# Mutating a minibinder against a mycobacterial ESAT-6-like protein

The target, an ESAT-6-like protein from Mycobacteriaceae: MADNILYNFGANAGSLTDINGMLNNIQEVRQDISSIFTTLMSVYEGEGAAALSAAHQRIDGMLDEAVNTTVNTQKQAQDQQDAMQSLDRANAAAF

The starting binder, 72 residues long: EKNKKDPKDPKKFAKKMIERLIYLLKDPKKQLKDIIEKKKDDDGDVTEDLKKFLKSMEEIIEELEEIIEKLA

Computed backbone of the complex, before any changes:
């Protein structure tokens, strides 16, 4: 099986950028958020528990979407950096 | 110190736990804000996505603060 490429790419790509550190922090916070809401729903019942469940789903969904969008855009950042230099000259000419 | 699985005052417990959530969000929000400020000179799609991310985090914190006010 050719799984070695995924492991090597992940280790090198995940190392120590400010954005990756922030994203890792968010993913840890998502786990803490889930634990806290689960605990809250264990002590609340009825309408209170439903409201907490809805808030949890909305909050985690927003964080998940934002993380995934940022990860995808970060991977494109190097390619866009080179293209942005060429594009900046074209945009200045378009003034 | 001990786990509050069955607290005597559920509203006070819930408020405390949600305040903890807000606290936990402060550090990544600050990291995000600092990254955006550093990237202002380097314009790009990453910066726009990070600004939207920051706005989402601010909305999340506001929602948590509203829950605290309803529990108070």

The site ran along the target's helices, where hydrophobic residues such as Met22, Ile26, Ile36 and Ile59 lay among polar ones, and reached a loop bearing Tyr44. The binder covered it with two helices joined by a loop. Nothing was measured in a lab: every structure was computed, and every effect was judged from the predicted interface.

## The middle of the site and its borders

The first variant changed proline 28 to alanine and lysine 39 to phenylalanine. Pro28 had rested on target Ile26, while Lys39 grazed target Ile19. The variant was predicted to underperform the running best, still the starting design, by far. Phe39 reached target Ile19, Thr73 and Gln74, but Ala28 only brushed the target, so the lost proline packing may have outweighed the gain.

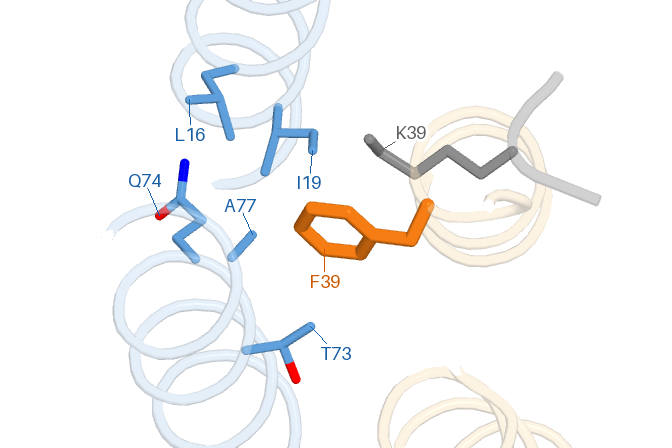
Lysine 39 to phenylalanine near target Ile19, Thr73 and Gln74, with the old side chain gray, the new one orange and target residues blue. Throughout, dashed lines are the polar contacts of just the one model drawn; the description keeps to bonds found in a majority of the models.

Phenylalanine 53 to isoleucine altered a residue that touched target Met22, Ile26, Ala66 and Val67. Next to the running best, this variant was predicted to bind much worse. It could not be placed reliably on the target, probably because isoleucine could not span the pocket the ring had filled.

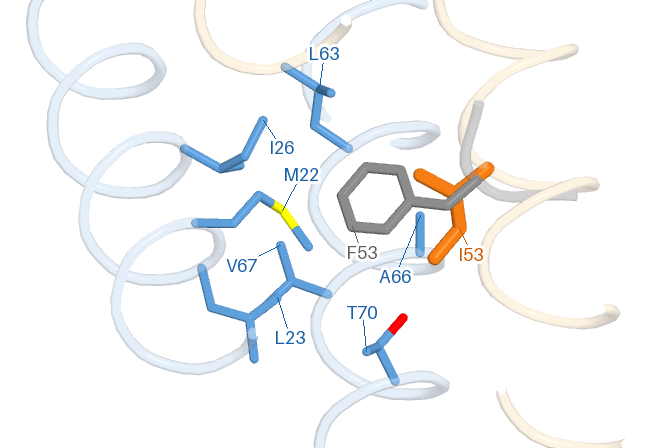
Phenylalanine 53 to isoleucine, overlaid on the earlier pose, with target Met22, Ile26, Ala66 and Val67.

Aspartate 43 to serine changed a loop residue with no stable target contact. In a word, the prediction was neutral. Serine made no lasting contact either, which likely explained the indifference.

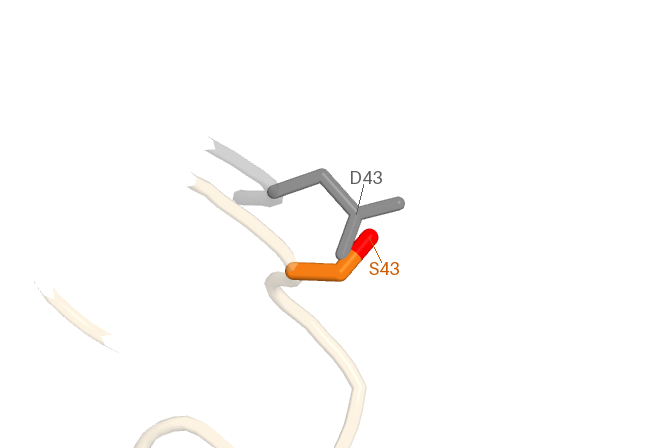
Aspartate 43 to serine, with no target residue near enough to draw.

Methionine 17 to isoleucine came with leucine 64 to phenylalanine. Met17 had lain against target Ile36 and Leu40, and Leu64 against target Ile59. This variant was a weaker predicted binder than the running best. Phe64 added target Phe37, but both Ile17 and binder Ile18 lost target Leu40, suggesting that this patch needed methionine's reach.

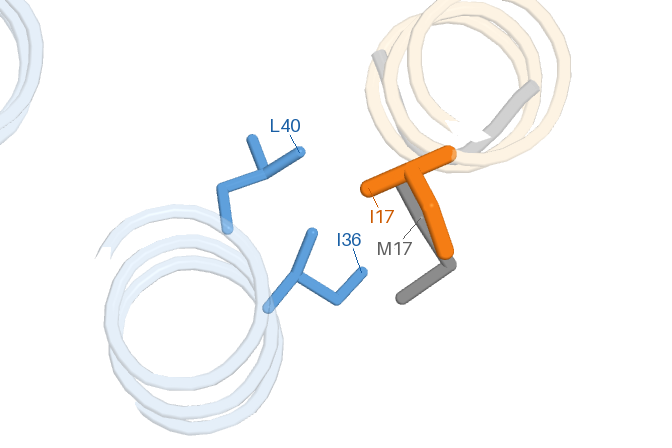
Methionine 17 to isoleucine beside target Ile36 and Leu40.

Glutamine 31 to tyrosine replaced a side chain that lay on target Met22 and hydrogen-bonded to target Asn25. With this mutation, recognition was expected to deteriorate sharply. No trustworthy binding mode emerged; a rigid ring may not have fitted where the slim amide had.

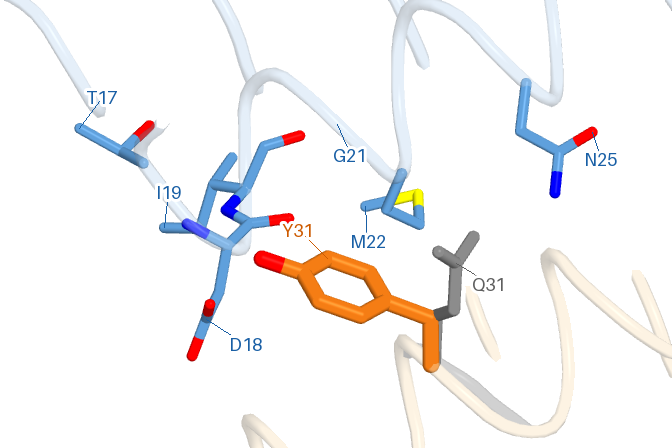
Glutamine 31 to tyrosine, overlaid on the earlier pose, near target Met22 and Asn25.

Arginine 20 to valine was paired with phenylalanine 53 to lysine. Arg20 had leaned on target Ile36, and Phe53 filled the pocket by target Met22. The pair produced far looser predicted binding, with no dependable pose. Burying a charge in that hydrophobic pocket was the likelier cause, though valine was not tested alone.

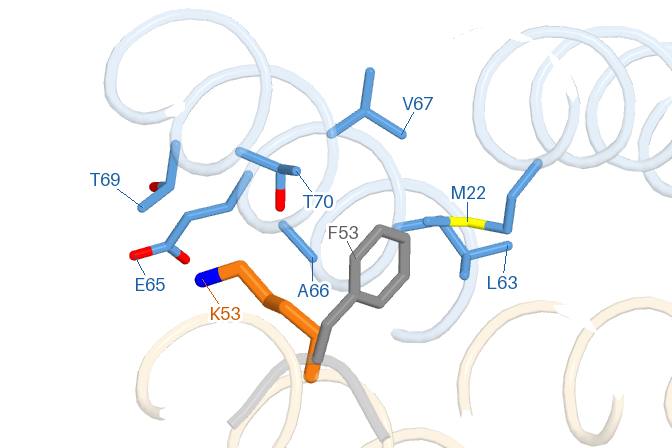
Phenylalanine 53 to lysine, overlaid on the earlier pose, among target Met22, Ala66 and Val67.

Phenylalanine 53 to tryptophan revisited the pocket, together with glutamate 59 to lysine at a position skimming target Met62. The binder was computed to fall far short of the running best, and its placement was uncertain. Tryptophan may have been too large, although the charge reversal could also have contributed.

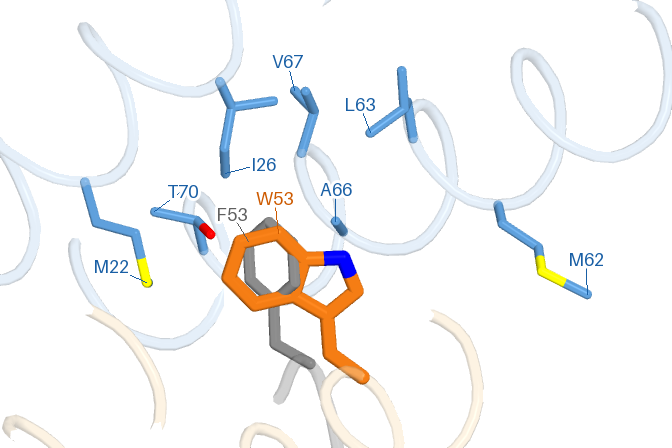
Phenylalanine 53 to tryptophan among target Met22, Ile26, Ala66 and Val67.

## Around target Tyr44 and Arg58

Proline 10 to arginine was combined with aspartate 42 to valine. Pro10 had just reached target Val43 and Tyr44, and Asp42 had no regular partner. Next to the running best, this variant was predicted to bind better, and both mutations were kept. Arg10 settled against Val43 and Tyr44, while Val42 stayed clear of the target. Arginine's long side chain plausibly helped, but the two effects were not separated.

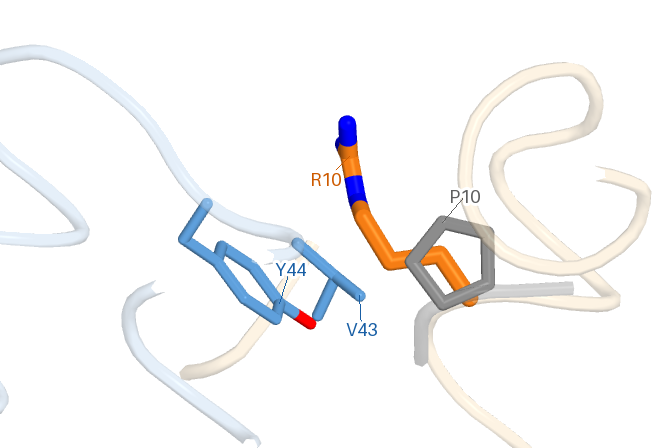
Proline 10 to arginine beside target Val43 and Tyr44.

Lysine 11 to glutamate accompanied glutamate 63 to proline. Lys11 had grazed target Tyr44, and Glu63 formed a salt bridge with target Arg58. The computed verdict was much worse, with no reliable complex. Proline could not make the bridge and probably disrupted the second helix, though Glu11 may have shared the blame.

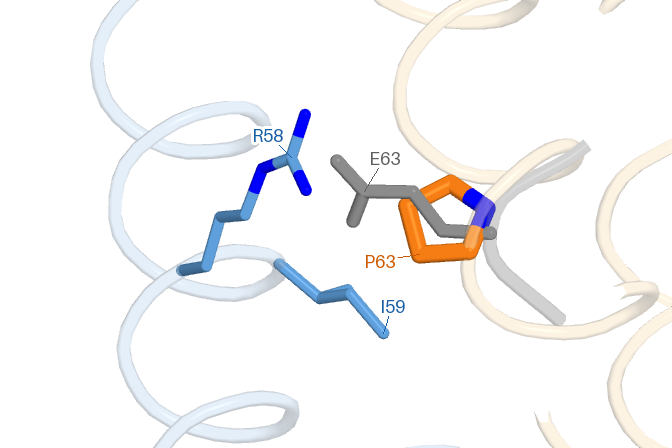
Glutamate 63 to proline near target Arg58 and Ile59.

Glutamate 59 to asparagine was tried with alanine 72 to serine. Glu59 now lay against target Met62, while Ala72 had no persistent contact. The variant was about the same as the running best in predicted binding. Asn59 only brushed Met62 and Ser72 stayed free, suggesting that both were peripheral.

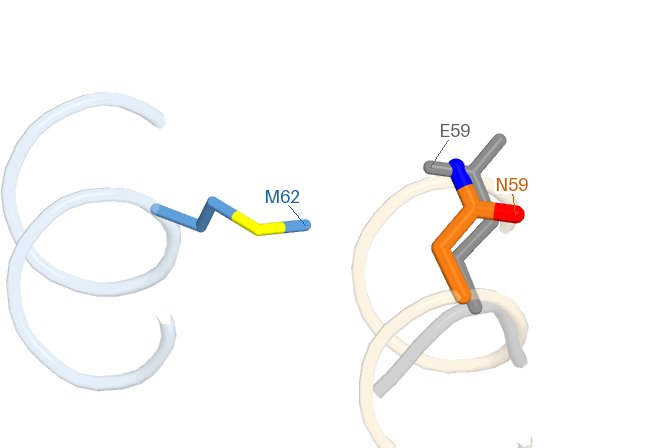
Glutamate 59 to asparagine beside target Met62.

Arginine 20 to leucine came with isoleucine 67 to tyrosine. Arg20 had touched target Ile36, and Ile67 lightly met target Leu52 and Ala55. Recognition was expected to deteriorate. Leu20 kept Ile36 and Tyr67 packed against Leu52, but binder Leu71 lost target Tyr44, among other losses. The bulky ring may have nudged the helix end away.

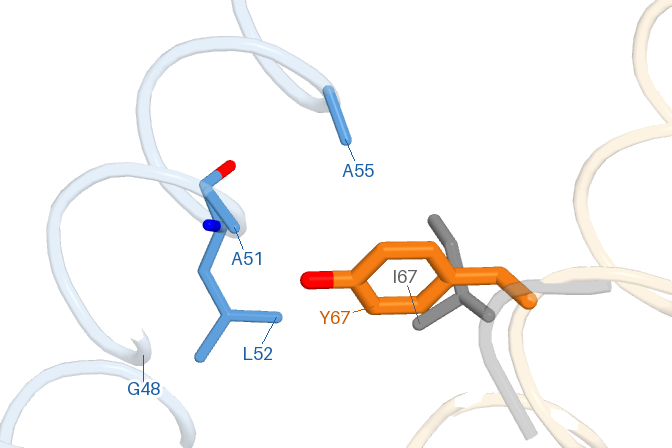
Isoleucine 67 to tyrosine near target Leu52 and Ala55.

## Along the two binder helices

Proline 28 to alanine returned, this time with alanine 72 to glutamine. Pro28 had sat against target Asn25 and Ile26, with Ala72 unengaged. The pair produced much looser predicted binding. Gln72 found no partner, Ala28 hardly met the target, and the binder shifted, breaking the hydrogen bond from its Asp27 to target Asn25. Two poor variants now shared Ala28, which implicated it without isolating it.

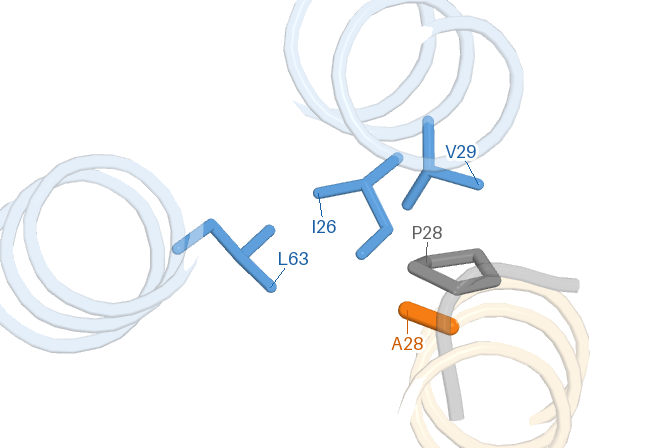
Proline 28 to alanine near target Ile26, Val29 and Leu63, with the old binder overlaid on the new pose.

Leucine 21 to glutamine was joined by serine 56 to tyrosine. Leu21 had nestled among target Ile33, Ile36 and Phe37, while Ser56 skimmed target Met62. The binder was predicted to underperform the running best badly. The pose moved, with Gln21 hydrogen-bonding to target Asp32 and Tyr56 covering target Met62, Glu65 and Ala66. These new contacts apparently could not replace the hydrophobic anchor.

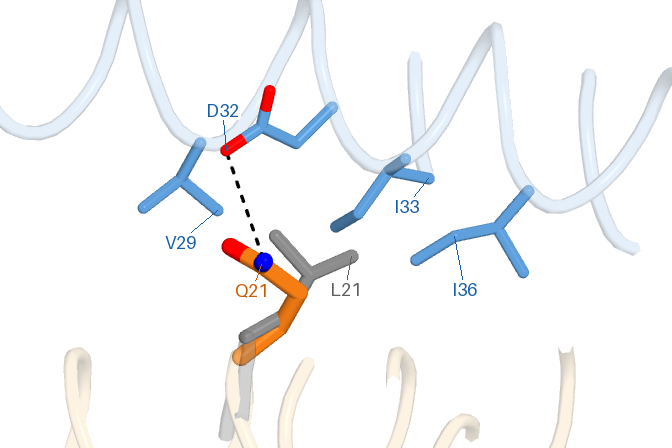
Leucine 21 to glutamine near target Asp32, Ile33 and Ile36, with the old binder overlaid on the new pose.

Aspartate 45 to leucine changed a residue in glancing contact with target Thr73. This variant was predicted to bind about as well as the running best. Leucine came no closer, so its hydrophobicity probably went unused.

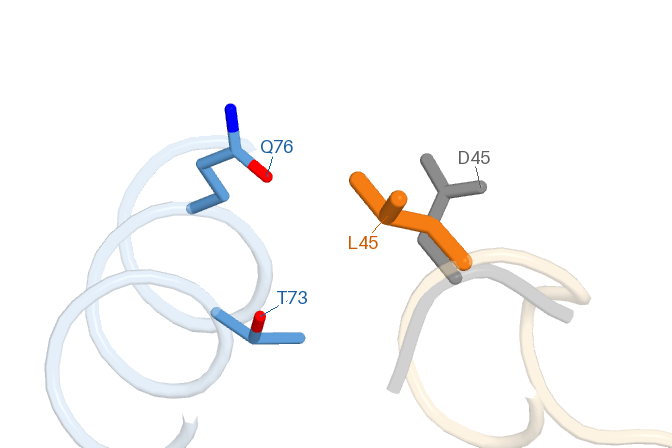
Aspartate 45 to leucine near target Thr73 and Gln76.

Isoleucine 35 to methionine came with isoleucine 60 to threonine. Ile35 had covered target Asp18, Ile19 and Met22, and Ile60 target Ile59, Met62 and Leu63. In short, the prediction was far worse. Met35 kept its partners, whereas Thr60 held only Ile59, making the small polar residue in a hydrophobic patch the stronger suspect.

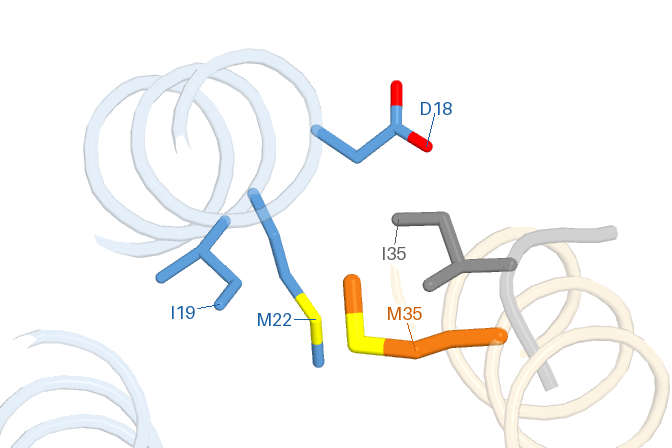
Isoleucine 35 to methionine against target Asp18, Ile19 and Met22.

## Around target Thr73 and the binder's loop

Aspartate 49 to isoleucine was paired with methionine 57 to leucine. Asp49 had touched target Thr69 and Thr73, hydrogen-bonding to the latter, and Met57 lay on target Ile26. This variant was a stronger predicted binder and became the running best. Ile49 lost the hydrogen bond but added target Thr70, while Leu57 made only light contacts. An uncharged, branched side chain may have suited these threonines better, though Leu57 could also have helped.

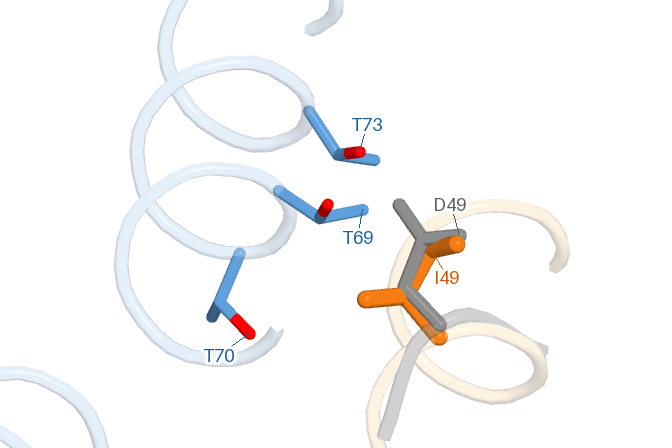
Aspartate 49 to isoleucine against target Thr69, Thr70 and Thr73.

Isoleucine 49 to threonine then altered the residue packed on those three threonines. Recognition was expected to improve, and the mutation was carried forward. Thr49 kept Thr69 and Thr70 and restored the hydrogen bond to Thr73, seemingly combining isoleucine's branched shape with a polar group, without aspartate's charge. Nearby, binder Lys39 gained a salt bridge to target Asp18, and binder Asp41 engaged target Asn12 and Ser15.

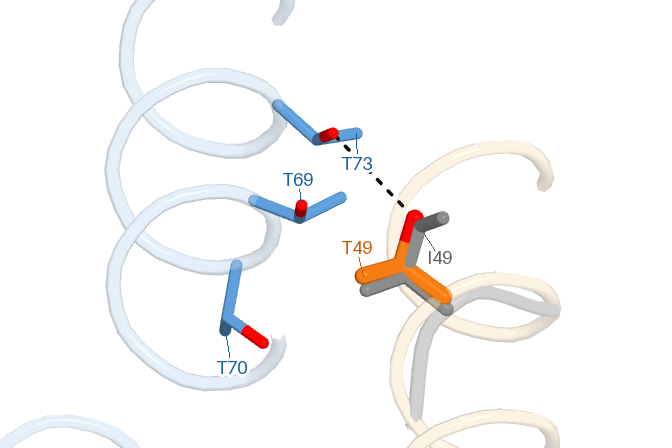
Isoleucine 49 to threonine against target Thr69, Thr70 and Thr73.

Alanine 14 to isoleucine came with valine 46 to alanine. Ala14 had abutted target Tyr44, and Val46 target Thr73 and Gln74. Together they produced far looser predicted binding and no credible pose. Crowding at position 14, a gap at 46, or both could have been responsible.

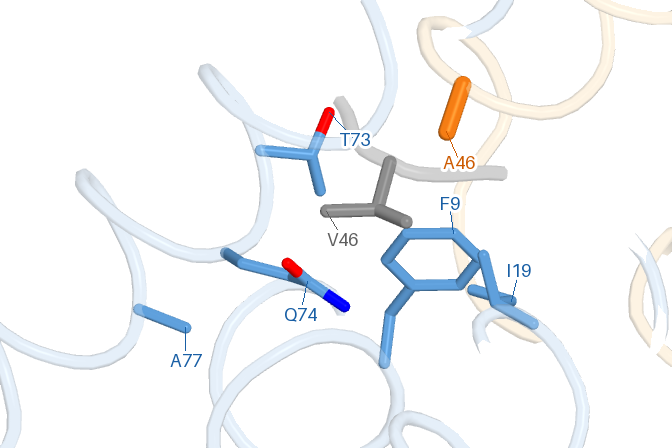
Valine 46 to alanine near target Thr73 and Gln74.

Isoleucine 35 to tryptophan was assessed with aspartate 41 to phenylalanine. Ile35 had rested on target Asp18 and Ile19, and Asp41 hydrogen-bonded to target Asn12 and Ser15. The binder was predicted to perform like the running best, which stayed in place. Trp35 added target Met22 and Phe41 lay on target Ser15 and Ile19, so extra packing perhaps offset the lost hydrogen bonds.

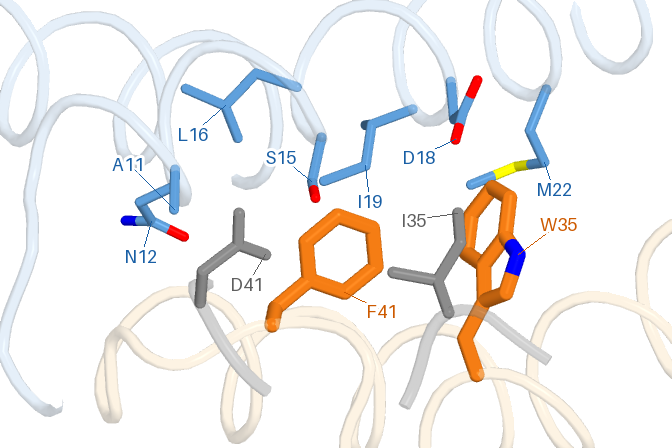
Aspartate 41 to phenylalanine and isoleucine 35 to tryptophan near target Asn12, Ser15, Asp18, Ile19 and Met22.

## What this target wants from a binder

The overall best design carried Arg10, Val42, Thr49 and Leu57. Its modelled interface was confident, and it was predicted to bind far better than the start.

Its sequence: EKNKKDPKDRKKFAKKMIERLIYLLKDPKKQLKDIIEKKKDVDGDVTETLKKFLKSLEEIIEELEEIIEKLA

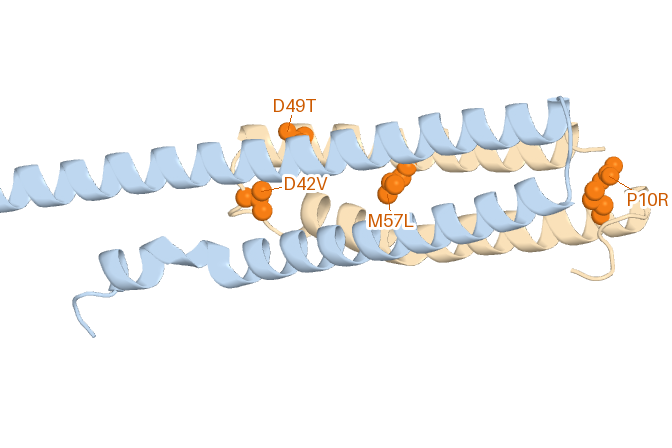
The final complex, target pale blue and binder pale orange, with side chains that differ from the start as orange spheres.

The predictions favored a closely fitted hydrophobic core, with binder Phe53 between target Met22, Ile26, Ala66 and Val67. Paired mutations also pointed to keeping binder Met17, Leu21 and Ile60 on their hydrophobic patches, Pro28 against target Ile26, small Ala14 against target Tyr44 and Val46 by target Thr73.

At the rim, they favored modestly sized polar partners: binder Gln31 for target Asn25, Thr49 for target Thr73 and, less certainly, Glu63 for target Arg58. A long side chain at binder position 10 appeared to suit target Val43 and Tyr44, while positions 43 and 45 tolerated the changes tried.

The predictions argued against resizing Phe53, putting polar or charged groups in the core, placing proline within the second helix, and adding a bulky ring at position 31 or, more tentatively, 67.